Scientist: The target is a putative exported protein from Enterobacteriaceae, with this sequence: MLNVQINSYDAKGNLVDALLLSSFFGYEDIVRFSDFVIQPDYTINIDNYVIYRYEEGEYGIPDKLIKNSIPQVYLKEKYQIENGRFKLMFRSEISRGEMSQGKSKIKN

The starting nanobody, numbered sequentially like the target, is: QVQLVETGGGLVQPGGSLRLSCTASGFTFSSSLMTWYRQAPGKQRELVAVILPGTGNTNYTDSVRGRFTISRDNTKNMVYLQMNSLKPEDTAVYYCNVNNSNSWGQGTQVTVSS

Colleague: Every structure and binding outcome here is predicted, and none is measured.

Scientist: What do L33V in CDR1 and V50A in CDR2 do?

Colleague: They make a poorer predicted binder. The binder's Leu33 rests against target Phe24, Phe33 and Ile51, while valine falls short of Ile51. Ala50 still meets Phe24. Shrinking both side chains probably leaves this hydrophobic patch underfilled.

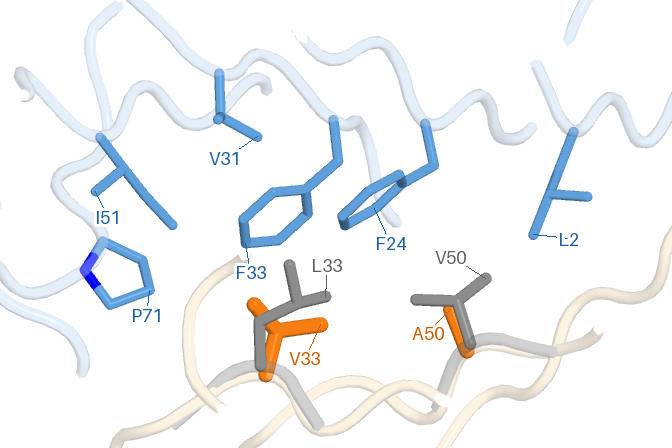
L33V and V50A near target Phe24, Phe33 and Ile51, with old side chains gray, new ones orange and target residues blue. Here and below, any dashes link polar atoms that lie close in one sampled model; some don't hold up in repeat predictions, and the text doesn't count them.

Scientist: What about N57W in CDR2 with N99L in CDR3?

Colleague: That candidate is far less likely to bind, by the model, and has no reliable pose. Originally, binder Asn57 hydrogen-bonds to target Asp35, while Asn99 lies against target Ile51 and Pro71 and bonds to the Ser69 backbone. Leucine's side chain cannot hydrogen-bond and tryptophan is bulky, so either could be responsible.

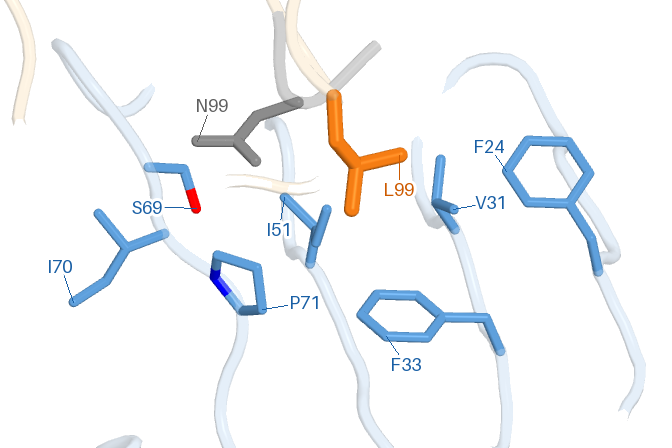
N99L laid onto the earlier pose, near target Ile51, Ser69 and Pro71.

Scientist: And L33D with N99Q?

Colleague: The pair is predicted to be very harmful, leaving the nanobody's placement uncertain. Aspartate would bring a charge to the target's Phe24 and Phe33, and the longer glutamine may misplace the amide that bonds to the target backbone.

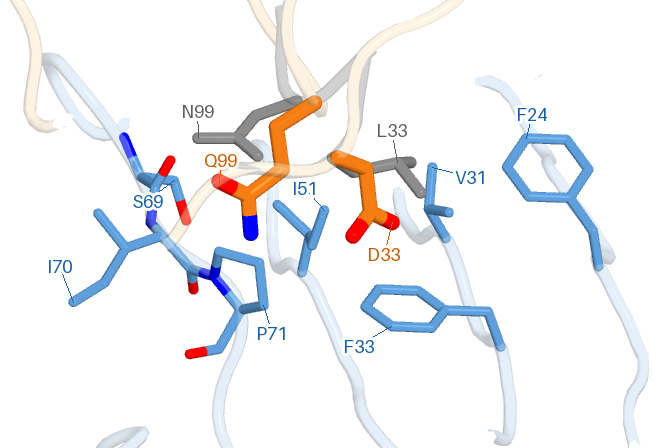
L33D and N99Q laid onto the earlier pose, near target Phe24, Phe33 and Ser69.

Scientist: How about T55S in CDR2 and N102L in CDR3?

Colleague: This is a better predicted binder and becomes the best design so far, carrying both mutations forward. Ser55 keeps threonine's hydrogen bond to target Asp35, though not its packing. Leu102 trades asparagine's bond to target Arg53 for packing against it, and binder Asn100 gains a bond to that arginine. Leucine may suit arginine's hydrocarbon stem, but the credit belongs to the pair.

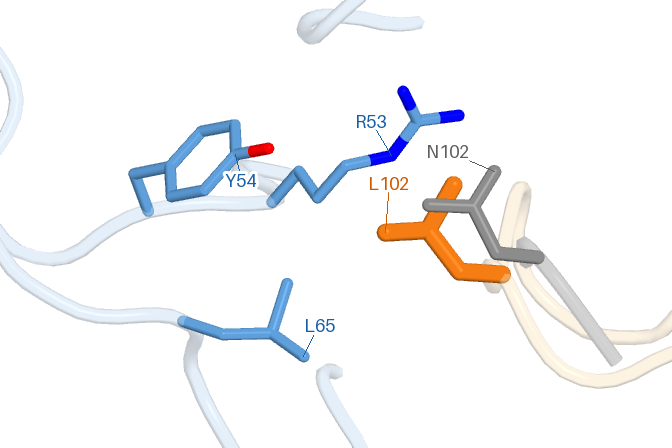
N102L beside target Arg53, Tyr54 and Leu65.

Scientist: From there, what happens with L33I and S101G in CDR3?

Colleague: Binding becomes much less likely, by the model. Ile33 keeps the target's Phe24 and Phe33 but misses Ile51, as valine does. Position 101 only grazes target Arg53 either way, yet Asn100 loses its new bond to it, perhaps because glycine loosens the loop. New packing by binder Asn57 on target Phe36, and Asn100 on Phe24, does not compensate.

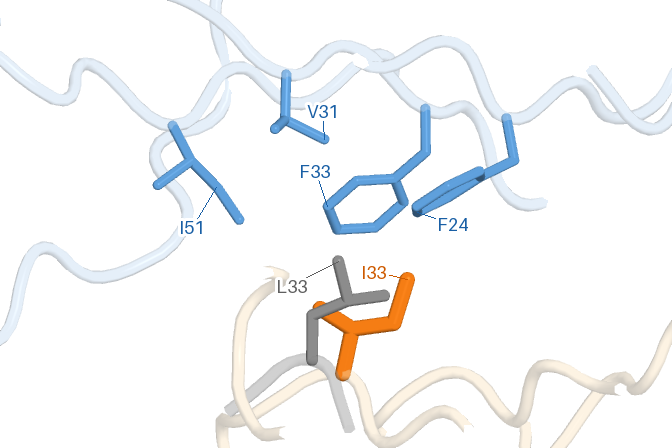
L33I among target Phe24, Val31, Phe33 and Ile51.

Scientist: Suppose we take S101T with L102N?

Colleague: The result is a much poorer predicted binder, with no dependable pose. Reverting to Asn102 removes the leucine that covers target Arg53. The starting design does dock with asparagine there, so the branched Thr101 may also disturb CDR3.

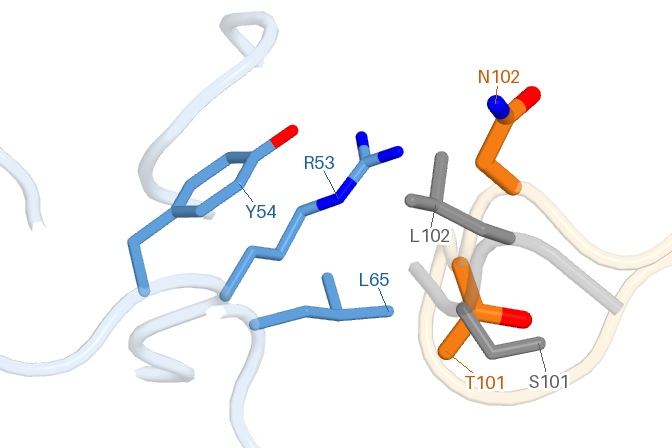
S101T and L102N near target Arg53, Tyr54 and Leu65.

Scientist: What of T28H in CDR1 and N59W in CDR2?

Colleague: They are predicted to be harmful. Binder position 28 has no consistent target contact with either residue. Asn59 sits against target Leu2, whereas Trp59 meets Phe24, Val31 and Ile51 in a different pose. The large ring may pull the nanobody toward that patch at the expense of its earlier fit.

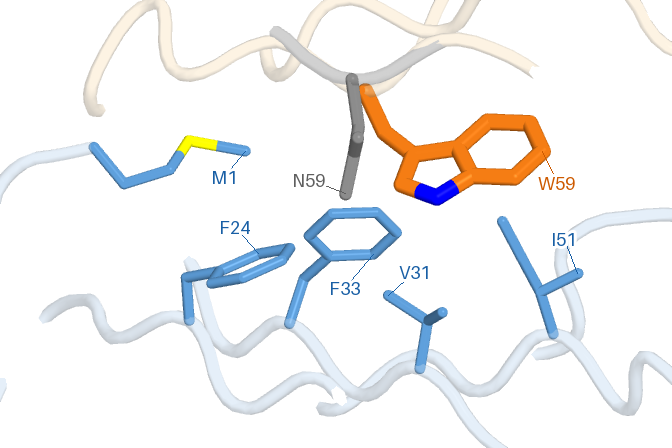
N59W with the old binder laid onto the new pose, near target Phe24, Val31 and Ile51.

Scientist: And L52P in CDR2 with N99Y?

Colleague: By the model, this candidate is far less likely to bind, and its position is unresolved. Binder Leu52 normally lies on target Phe33 and Asp35. Proline would shorten that reach and constrain the backbone, while tyrosine may be too large for Asn99's site.

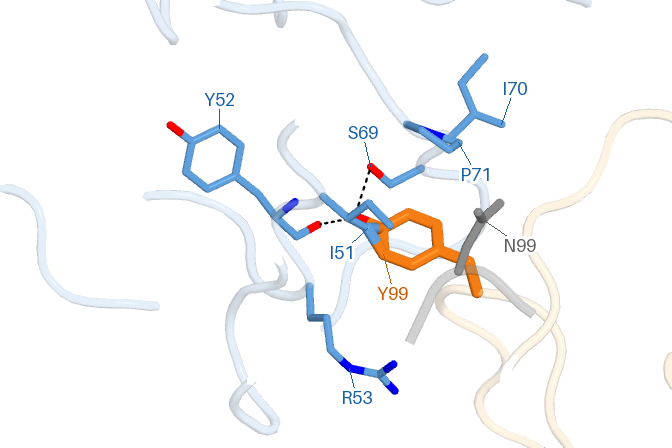
N99Y near target Ile51, Ser69 and Pro71.

Scientist: How do L52F and N99W fare?

Colleague: They give a far poorer predicted binder, without a trustworthy pose. Aromatic rings might seem suited to target Phe33 and Pro71, but these may crowd the places that leucine and asparagine fill, and the amide that bonds to target Ser69 is gone.

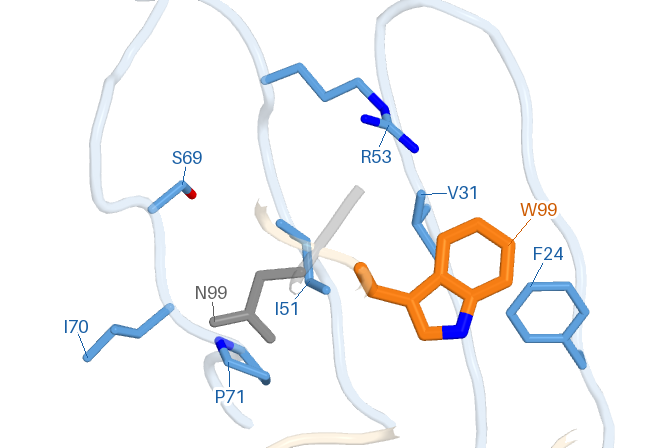
N99W near target Ile51, Ser69 and Pro71.

Scientist: What about N59I with L102D?

Colleague: That combination is predicted to be very harmful, and no clear pose emerges. Isoleucine could in principle pack on target Leu2, and aspartate could pair with target Arg53. Losing leucine's nonpolar contact may matter more, though the cause is uncertain.

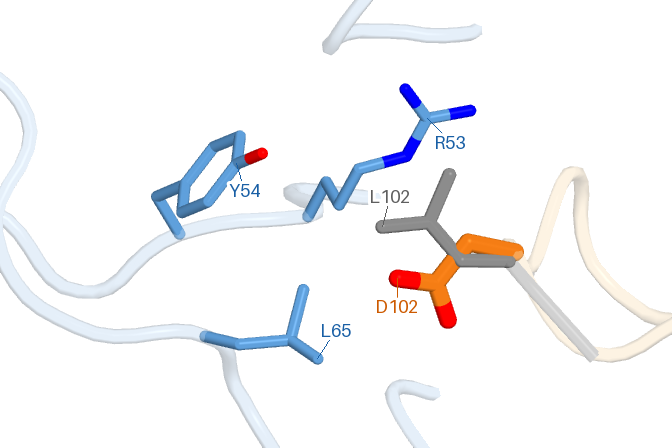
L102D laid onto the earlier pose, beside target Arg53, Tyr54 and Leu65.

Scientist: And G54K with N57S, both in CDR2?

Colleague: These make binding more likely, by the model, and both join the best design so far. Gly54 has no regular contact, but Lys54 packs against target Asp35 and Val37 and bonds to Asp35 through its backbone. Position 57 moves its hydrogen bond from Asp35 to target Ser22. Binder Ser55 also gains packing on target Phe36, and Asn59 bonds to the target's Met1 backbone. The whole loop appears to sit more snugly. Lysine's charge may suit the aspartate, though no salt bridge is predicted.

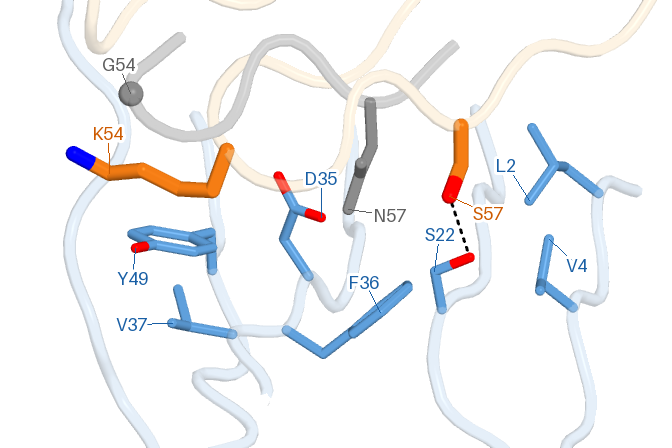
G54K and N57S near target Ser22, Asp35, Phe36 and Val37.

Scientist: On that design, what do L33W and N99L do?

Colleague: They are predicted to do great harm, leaving no convincing pose. Tryptophan may overfill the space beside target Phe24, Phe33 and Ile51, while Leu99 again gives up the bond to target Ser69.

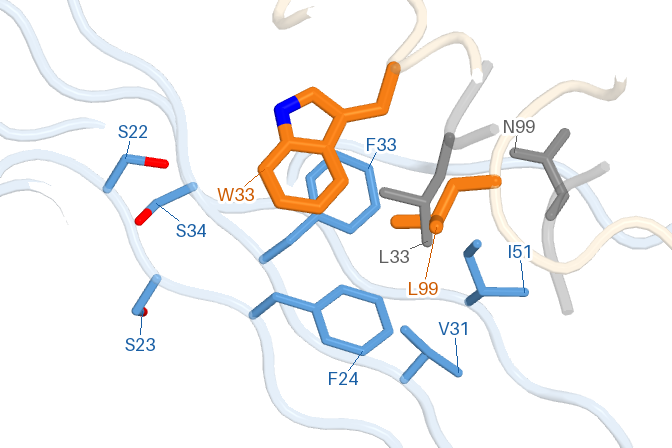
L33W and N99L near target Phe24, Phe33 and Ile51.

Scientist: What about N99H with its CDR3 neighbour N100F?

Colleague: This is a much poorer predicted binder. His99 keeps target Pro71 but loses Ile51 and Ser69. Phe100 adds packing on target Phe24 and retains Val31 and its backbone bond to Arg53, but drops asparagine's other bonds, to Arg53 and the Glu28 backbone. Binder Leu33 and Val50 both lose Phe24, and Leu33 loses Ile51, suggesting that the new rings displace established packing.

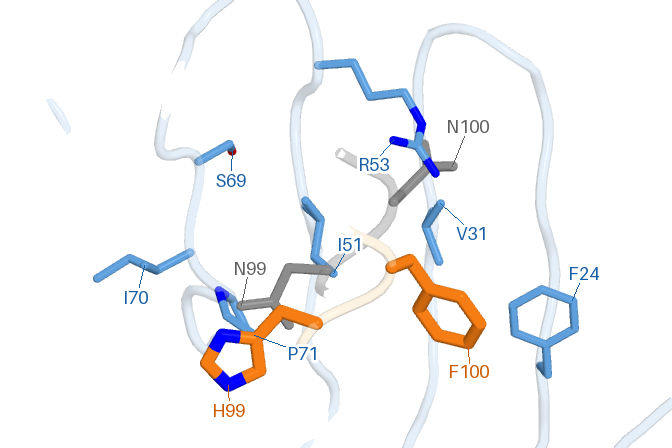
N99H and N100F near target Phe24, Val31, Arg53 and Pro71.

Scientist: How about L52I and N59P?

Colleague: The model makes that candidate less likely to bind. Ile52 keeps leucine's target partners, Phe33 and Asp35. Pro59 still touches target Leu2 but cannot donate a bond to Met1. Binder framework residue Leu47 gains target Phe24, while Lys54 loses its packing on Asp35 and Asn100 its bond to Glu28, hinting at a small shift across the interface.

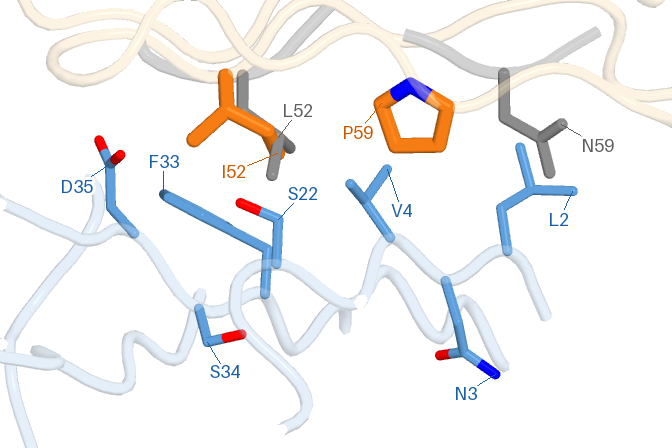
L52I and N59P near target Leu2, Phe33 and Asp35.

Scientist: And S55Q with S57K?

Colleague: Together they are predicted to be highly harmful, with no settled pose. The binder's serines bond to target Asp35 and Ser22 at close range, and longer side chains probably cannot fit the same way.

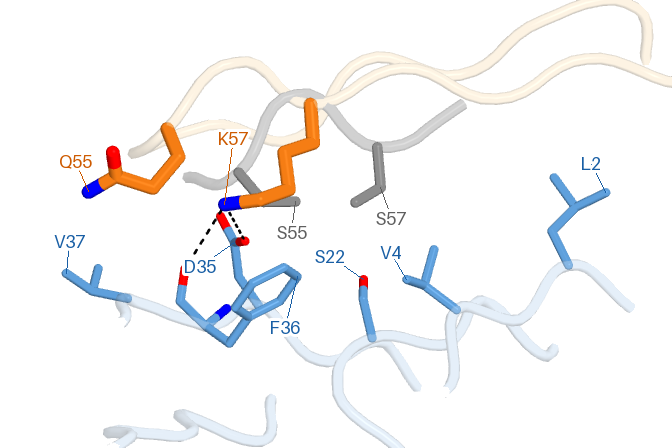
S55Q and S57K near target Ser22, Asp35 and Phe36.

Scientist: What if L52I comes with S57T?

Colleague: A poorer predicted binder results. Ile52 again keeps the same partners, while Thr57 swaps the hydrogen bond to target Ser22 for packing on Val4 and Ser22. The lost bond or isoleucine's different shape could contribute, but the contacts do not decide it.

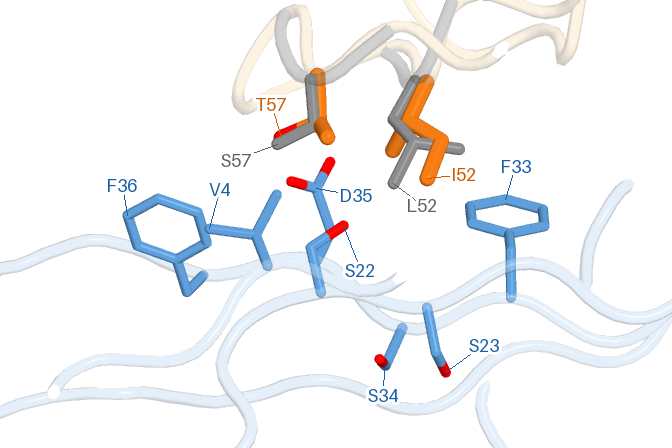
L52I and S57T near target Val4, Ser22, Phe33 and Asp35.

Scientist: What comes of S57N and N59D?

Colleague: Binding is less likely, by the model. Asn57 keeps the bond to target Ser22, and Asp59 bonds to the backbone of Leu2 as well as Met1. The contacts do not explain the decline, although stripping water from a charged aspartate may be costly.

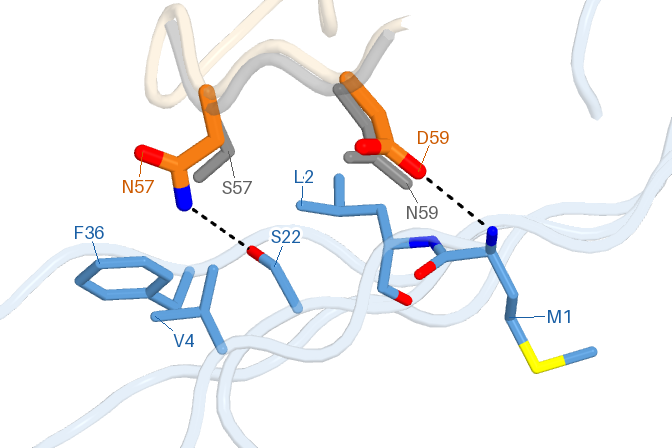
S57N and N59D near target Met1, Leu2 and Ser22.

Scientist: And S57V with N59V?

Colleague: The pair is predicted to be harmless but no real gain, so the best design so far stands. Val57 packs on target Val4, Ser22 and Phe36, and Val59 on Leu2 and Phe24. This nonpolar contact seems to offset the lost bonds to Ser22 and Met1.

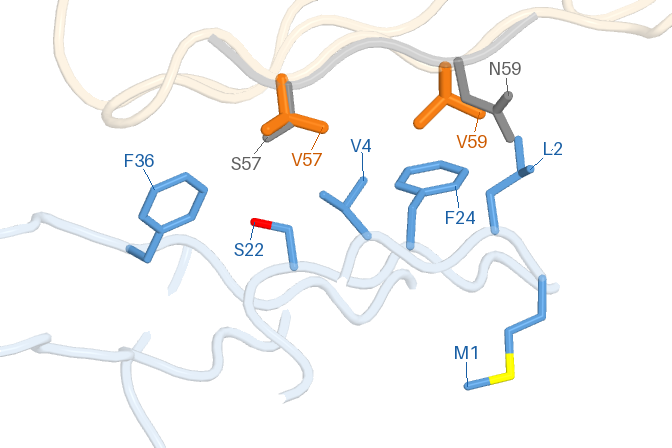
S57V and N59V near target Leu2, Val4, Ser22, Phe24 and Phe36.

Scientist: What about P53K and T58F in CDR2?

Colleague: They produce a far poorer predicted binder that the model cannot place reliably. Binder Pro53 rests on target Phe33 and may hold the loop's shape, which flexible lysine would not. Thr58 only brushes target Leu2, so phenylalanine's part is unclear.

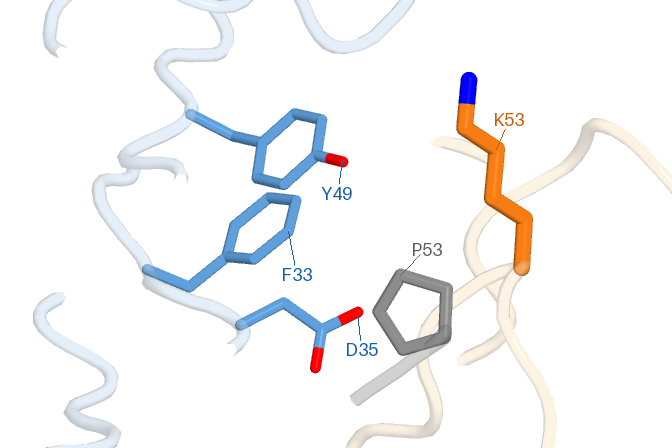
P53K near target Phe33, Asp35 and Tyr49.

Scientist: Which design comes out best overall?

Colleague: The one carrying G54K, T55S, N57S and N102L. It is a far better predicted binder than the start, with moderate confidence in its interface. Its sequence is: QVQLVETGGGLVQPGGSLRLSCTASGFTFSSSLMTWYRQAPGKQRELVAVILPKSGSTNYTDSVRGRFTISRDNTKNMVYLQMNSLKPEDTAVYYCNVNNSLSWGQGTQVTVSS

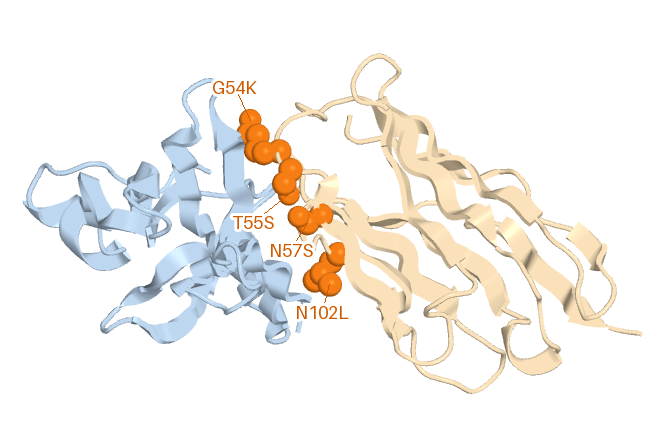
The final complex, with the target pale blue, the binder pale orange and side chains that differ from the start as orange spheres.

Scientist: So what does this target want from a binder?

Colleague: The predictions favor well-fitted hydrophobic side chains over target Phe24, Phe33 and Ile51, supplied by binder Leu33, Val50, Leu52 and Pro53. Around target Asp35 they favor Lys54 with a small Ser55. Binder positions 57 and 59 accept either serine and asparagine for hydrogen bonding or a pair of valines for packing. In CDR3, they favor Asn99 bonding to the target's Ser69 backbone, Asn100 bonding to Glu28 and Arg53, and a nonpolar Leu102 against Arg53 and Leu65.

They disfavor replacing binder Leu33 or Asn99, making 102 polar, and crowding the interface with large rings or lengthening 55 and 57 together. Since the mutations all come in pairs, each single-position preference remains an inference.